# Mutating an antibody Fv against a Liquorilactobacillus glutaredoxin domain-containing protein

The surface this antibody covers is a glutamate-rich helix with exposed aromatic side chains, together with neighboring loops and a strand edge. It belongs to a glutaredoxin domain-containing protein from Liquorilactobacillus.

Target sequence: MSEGYNAKVYWKDGCSRCKQTMNLFKIPFESVKASQEFIEYLKEEKEVRSMPYVEIFDKDRRIVDSWSNFEYDKIREWNKKIDA

Starting Fv: VH: EVQLLESGGGLVQPGGSLRLSCAASGFTFSKYTMSWVRQAPGKGLEWVSSIGRSGSSTYYADSVKGRFTISRDNSKNTLYLQMNSLRAEDTAVYYCARPTTAKGKSESNRPVWGQGTTVTVSS VL: QAVLTQPASLSASPGASASLTCTLRSGISVGFYAIYWYQQKPGSPPQYLLRYFSDSSKQQGSGVPSRFSGSKDASANAGILLISGLQSEDEADYYCMIRDVLVLVFGGGTKLTVL

Folding the sequences together gives this model.
């Protein structure tokens, strides 16, 4: 049974770092193809300029972590929570 | 100087139609998403509709969906709102707004609002 | 249930501070959204005050005094507009807003009275 954590992984075509992230991730996640409007929204509102963009949600649907790009240590840290 | 100027408001009977226009100047209009926001007398702000940069993506509040159509003409730097099947509840000041979804760092991403145009739907 | 909830009214004395809240409903995290704040005086259109996403991602409106500031209270799932050194001219309606890409969502507004 999950700890109630879920993730969204936003990706775009031709993004090898997106593939790496999704291949390594073991917690439940939804993969979402980012529209151009969403990519520009991330740049302007959150200064996020690279993909993938990852959000982690708790059981109350609140963001508890987020990052952009390939973040191996983040992926490892979250994967450990499934095994605990 | 960034400016948005609404026009086309007026008095109309229920069931009637109006078309609002918003002339934009002082910025690269085609690089920005645009929105209409309204305010009924004595009430708060209510989002009505938004349109993407090219005009191909449109979004509507449930209260106006199927009756209102947002559009833009990037060659004329003009935003439009076609309002059909008007109801008394549509009575409001209608504002043209530029949200902060600009591309690139060289342009201001501050919201810009017009002065508004008044629509009165009265039998 | 409303997406953004603001108290209908708030009173504070000149020179004091006012803390205006904008609470997101359950299921929508304040951490995900930039919170926009607008001031509106009678007979005038809304005026942009500021936007707050984080201390490293925020924006003051043009000509808006530094005594207006934004923050978030994560435990309350709320955006905060702080107005310090209240002046009589600060008496106005205050709206919060969030953007979900192209969709704009407004709070119901707070009437601030300076007594």

Numbering runs sequentially along each chain, without an antibody scheme. At the start, light-chain CDR-L3 lies against target E37, F38, Y41 and E45, while heavy-chain R53 pairs with target E40. Every structure and binding effect described here is a computational prediction, not a measurement. Each round mutates the best design so far, called the reference, and is judged against it.

1. What heavy-chain R53K with light-chain G27Y, Y33W and R99Y does, basically, is reduce predicted binding. In the reference, heavy-chain R53 and light-chain R99 form salt bridges with target E40 and E45, respectively, while the other two positions only graze the target. The mutant cannot be placed reliably. Disturbing those charge pairs is a plausible cause, though no mutation is isolated.

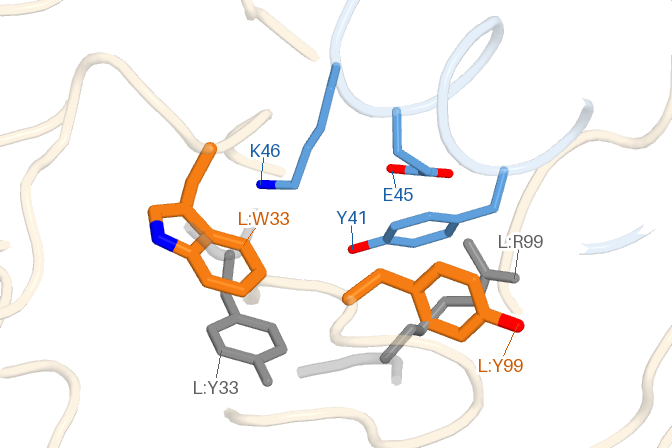
Light-chain R99Y and Y33W near target Y41, E45 and K46, with old side chains gray, new ones orange and target residues blue. Each close-up shows one of several predicted models, with close polar atoms joined by dashes; the text goes by what most predictions agree on, which may be fewer bonds.

2. With light-chain R99H, the binder may well bind the target less avidly, the model suggests. This CDR-L3 arginine rests against target Y41 and E45, with a backbone hydrogen bond to the first and a salt bridge to the second. The histidine variant yields no dependable structure. Shorter and mostly neutral, histidine probably cannot replace the charge pair.

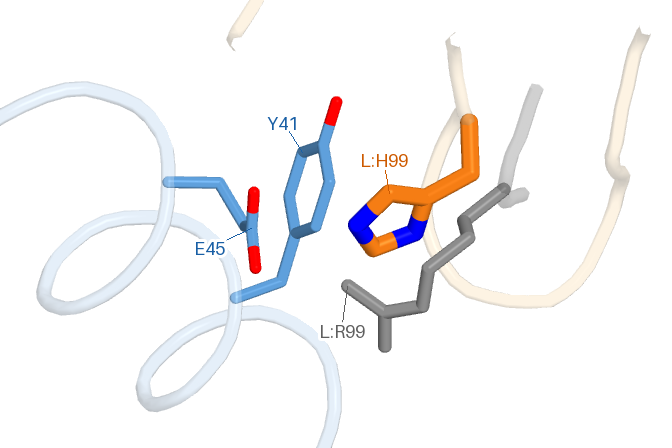
Light-chain R99H beside target Y41 and E45.

3. What is modeled here is heavy-chain T101D with light-chain S29T, S56F and R99Y, and it appears to impair binding. Light-chain S29 originally touches target R62 and hydrogen-bonds to the backbone of target I63, while heavy-chain T101 and light-chain S56 are peripheral. The new contacts are uncertain, but losing light-chain R99 is again a suspect. The starting design remains the reference.

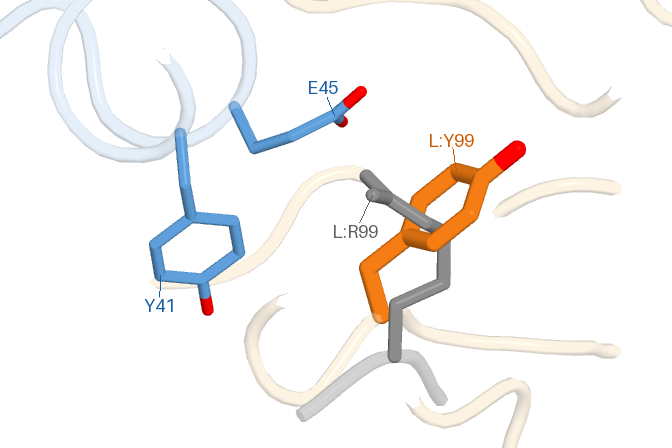
Light-chain R99Y with target Y41 and E45.

4. Upon light-chain V101Y, the complex is predicted to form more readily. This CDR-L3 position keeps its packing against target E37, F38 and Y41 and adds a backbone hydrogen bond to Y41. Heavy-chain R53 also gains a salt bridge and a backbone hydrogen bond with target E37. The larger ring plausibly suits the aromatic patch and helps seat both chains on the helix. This design becomes the reference.

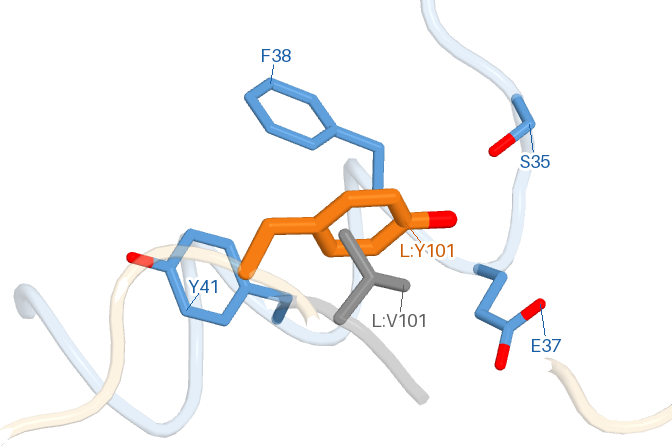
Light-chain V101Y among target S35, E37, F38 and Y41.

5. Within the binder, heavy-chain T100K and T101V with light-chain F53L and Y101V leave predicted affinity about the same. The pose shifts, and the new CDR-H3 lysine forms a salt bridge with target E44. Meanwhile, both smaller light-chain residues cover less of the target, and heavy-chain R53 lets go of target E37. Gains and losses may cancel, and the reference stays.

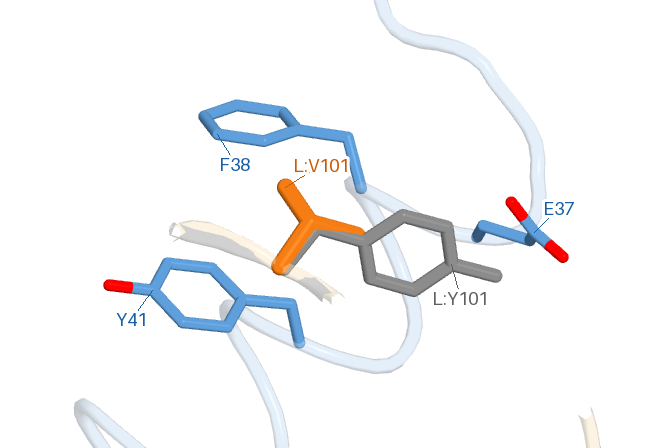
Light-chain Y101V near target E37, F38 and Y41, with the old binder superimposed on the new pose.

6. What heavy-chain G52S with light-chain R51P, S54G and Y101R does is sharply reduce predicted binding. In the reference, light-chain R51 hydrogen-bonds to the backbone of target E44, light-chain S54 bonds to target E47, and light-chain Y101 covers the aromatic patch. No trustworthy arrangement emerges for the mutant. Removing those side chains could be responsible, as could a proline distorting the framework.

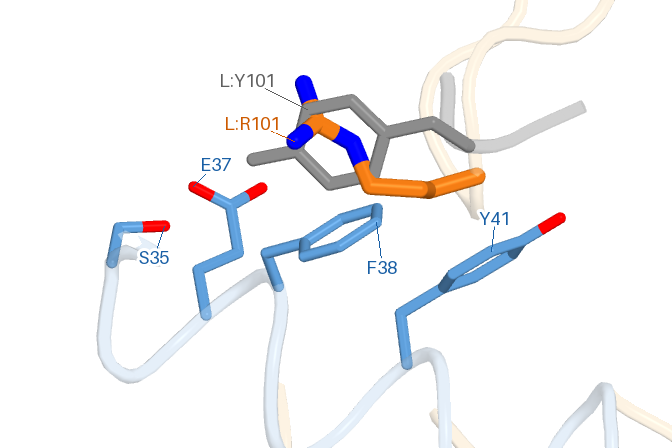
Light-chain Y101R among target S35, E37, F38 and Y41.

7. With heavy-chain A102Y, the binder is expected to bind much as before. The CDR-H3 alanine only brushes target E44, and tyrosine likewise just skims E40 and E44. Heavy-chain G104 gains a backbone hydrogen bond to target E44, but the ring itself seems to find little to hold. The mutation is not kept.

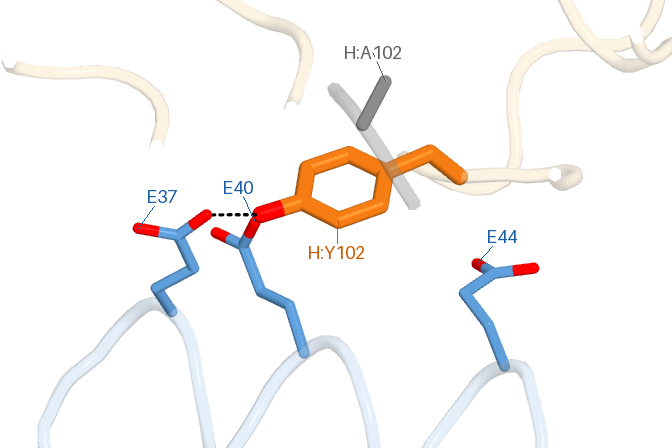
Heavy-chain A102Y near target E37, E40 and E44.

8. What is modeled next is heavy-chain A102Y with light-chain A34P, and it appears to leave binding essentially unaffected. Both alanines make marginal contact, whereas the tyrosine now leans on target E44 and the CDR-L1 proline on target E45. Packing against these flexible, charged side chains apparently adds little here, so the reference is unchanged.

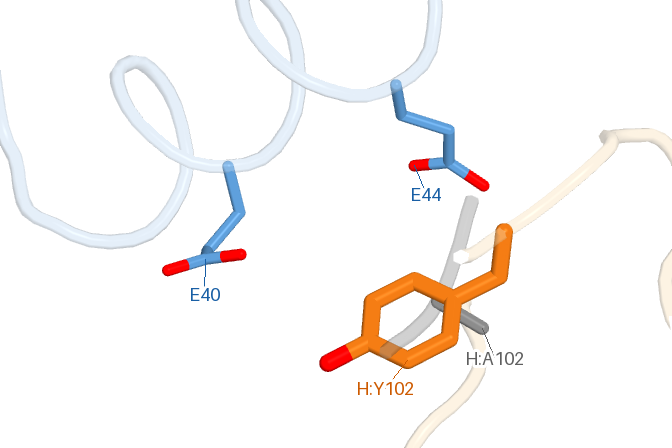
Heavy-chain A102Y beside target E40 and E44, with the old binder superimposed on the new pose.

9. Upon light-chain F53H and S57D, the modeled complex forms less readily. In CDR-L2, histidine keeps the phenylalanine's contacts with target K46 and E47 but loses E45. The aspartate touches target E47 as the serine does, but brings a like charge close to it. Repulsion and reduced packing may both contribute.

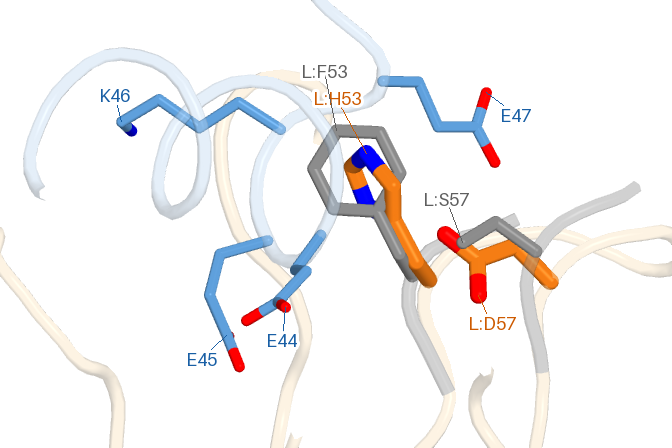
Light-chain F53H and S57D along target E44, E45, K46 and E47.

10. Within the binder, heavy-chain R53P with light-chain Y36F, R51I and Y101W greatly decreases computed affinity. These mutations remove the arginine that pairs with target E37 and E40, the hydroxyl that bonds to target E45, and the side chain that reaches the backbone of target E44. The mutant's placement is unresolved. With so much polar chemistry gone, the tryptophan cannot be judged separately.

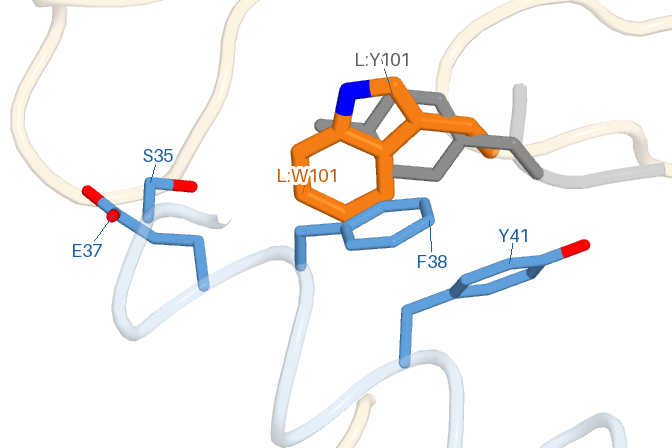
Light-chain Y101W among target S35, E37, F38 and Y41.

11. What light-chain D100H does, basically, is reduce predicted binding. Aspartate and histidine at this CDR-L3 position both make only glancing contact with target Y41, so the contacts do not explain the result. The round 4 design remains the reference.

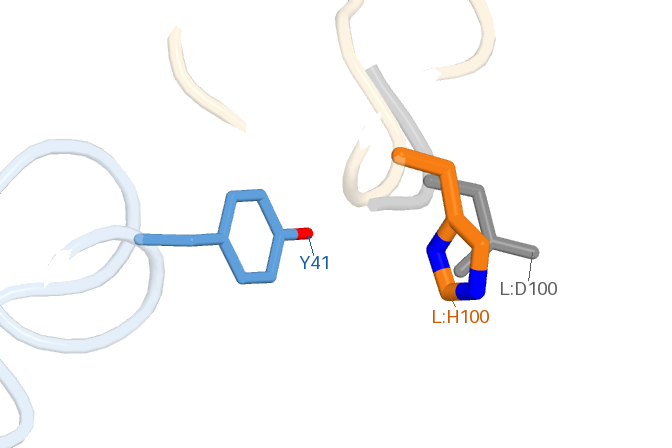
Light-chain D100H beside target Y41.

12. With heavy-chain T33S and T100R plus light-chain A34P and D100H, the binder may well bind more avidly, by this prediction. Where heavy-chain T100 hardly reaches the helix, arginine hydrogen-bonds to the backbone of target E44 and forms a salt bridge with target E45, which the proline also touches. Heavy-chain T101 gains a hydrogen bond to target E44 as light-chain R51 loses one. The arginine is a likely contributor, since light-chain D100H alone is unfavorable, but it is not tested separately. All four mutations enter the reference.

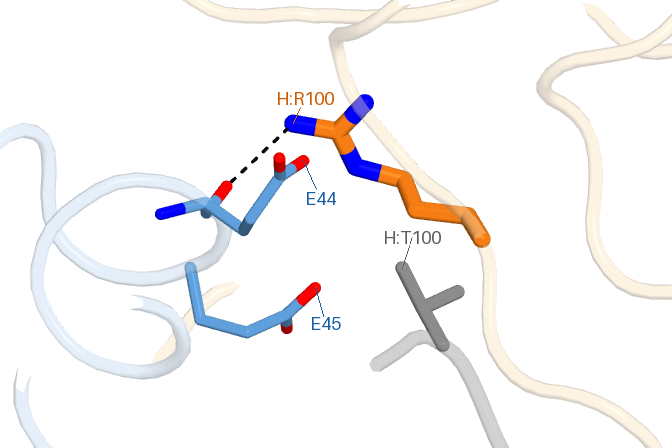
Heavy-chain T100R beside target E44 and E45.

13. What is modeled in this case is heavy-chain A102Y with R110G, and it appears to enhance binding. Heavy-chain position 102 trades a backbone hydrogen bond to target E44 for faint contact with K43 and R49, while position 110 has no lasting target contact either way. Heavy-chain R53 gains a salt bridge to target E44 and light-chain F32 reaches target V64, although heavy-chain R100 loses its bridge to target E45. Given the tyrosine's neutral showing earlier, an indirect adjustment of CDR-H3 seems plausible. Both mutations are carried forward.

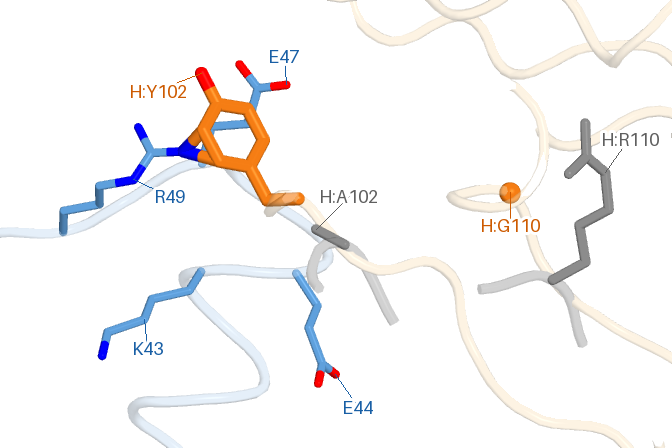
Heavy-chain A102Y and R110G with target K43, E44, E47 and R49.

14. Upon heavy-chain Y102A with light-chain P34A, H100D and Y101V, the complex is predicted to form far less readily. All four restore starting residues. Valine still touches the same target residues as light-chain Y101, and light-chain R51 gains a salt bridge to target E45, but heavy-chain R53 loses its hold on target E37. This echoes rounds 4 and 5, suggesting that light-chain Y101 supports that contact, though the other reversions may share the cost.

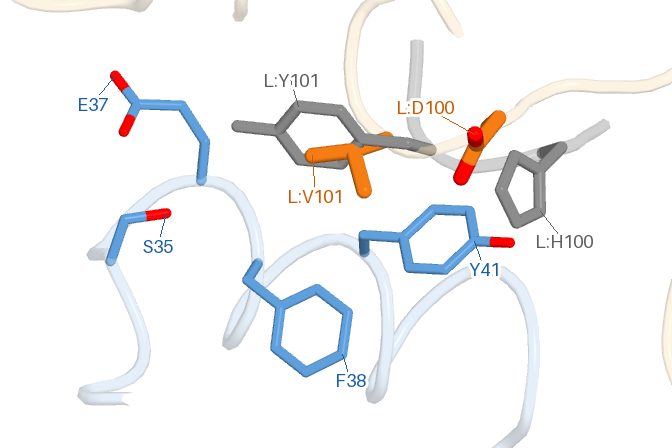
Light-chain Y101V and H100D near target S35, E37, F38 and Y41.

15. Within the binder, heavy-chain S33N with light-chain R99N greatly decreases predicted affinity. Heavy-chain position 33 stays at the fringe of target E37. Light-chain N99 makes a backbone hydrogen bond to target Y41 but lacks the arginine's packing and its salt bridges to target E44 and E45. Heavy-chain R100 takes over those glutamates, while heavy-chain R53 loses its bridges to target E37 and E44. Round 2 points to the missing arginine as the likelier cause, and neither mutation is kept.

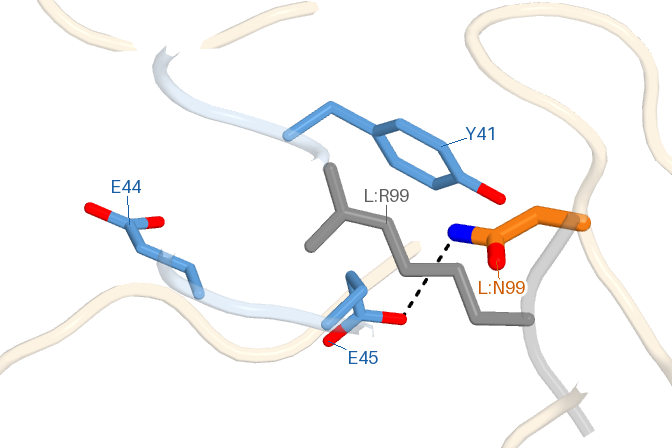
Light-chain R99N beside target Y41, E44 and E45.

The best design overall comes from round 13. It carries heavy-chain T33S, T100R, A102Y and R110G with light-chain A34P, D100H and V101Y. It is predicted to bind far better than the start, with moderate confidence in the modeled interface.

Final Fv: VH: EVQLLESGGGLVQPGGSLRLSCAASGFTFSKYSMSWVRQAPGKGLEWVSSIGRSGSSTYYADSVKGRFTISRDNSKNTLYLQMNSLRAEDTAVYYCARPRTYKGKSESNGPVWGQGTTVTVSS VL: QAVLTQPASLSASPGASASLTCTLRSGISVGFYPIYWYQQKPGSPPQYLLRYFSDSSKQQGSGVPSRFSGSKDASANAGILLISGLQSEDEADYYCMIRHYLVLVFGGGTKLTVL

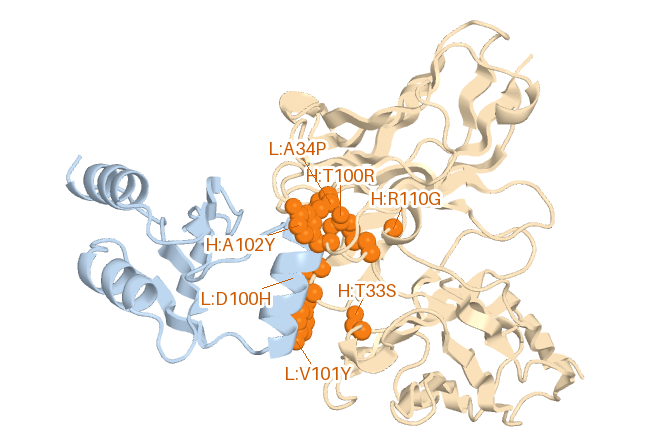
The whole final complex, with the target pale blue, the binder pale orange and side chains that differ from the start as orange spheres.

Against this target, the predictions favor long, positively charged side chains facing the acidic helix. Light-chain R99, pairing with target E44 and E45, has the strongest support, since every design replacing it fares worse. Heavy-chain R53 spans target E37, E40 and E44, and heavy-chain R100 bonds to the helix backbone, though both are varied only in combinations. Over target F38 and Y41, tyrosine is preferred to valine at light-chain position 101. Light-chain Y36 supplies a hydrogen bond to target E45, while the rings of light-chain F53 and F32 cover target K46 and the stretch from I63 to S66, respectively.

The predictions argue against stripping away the partners of the target's glutamates. More tentatively, because these come from combined mutations, they also disfavor an acidic residue beside target E47 and proline at heavy-chain position 53 or light-chain position 51.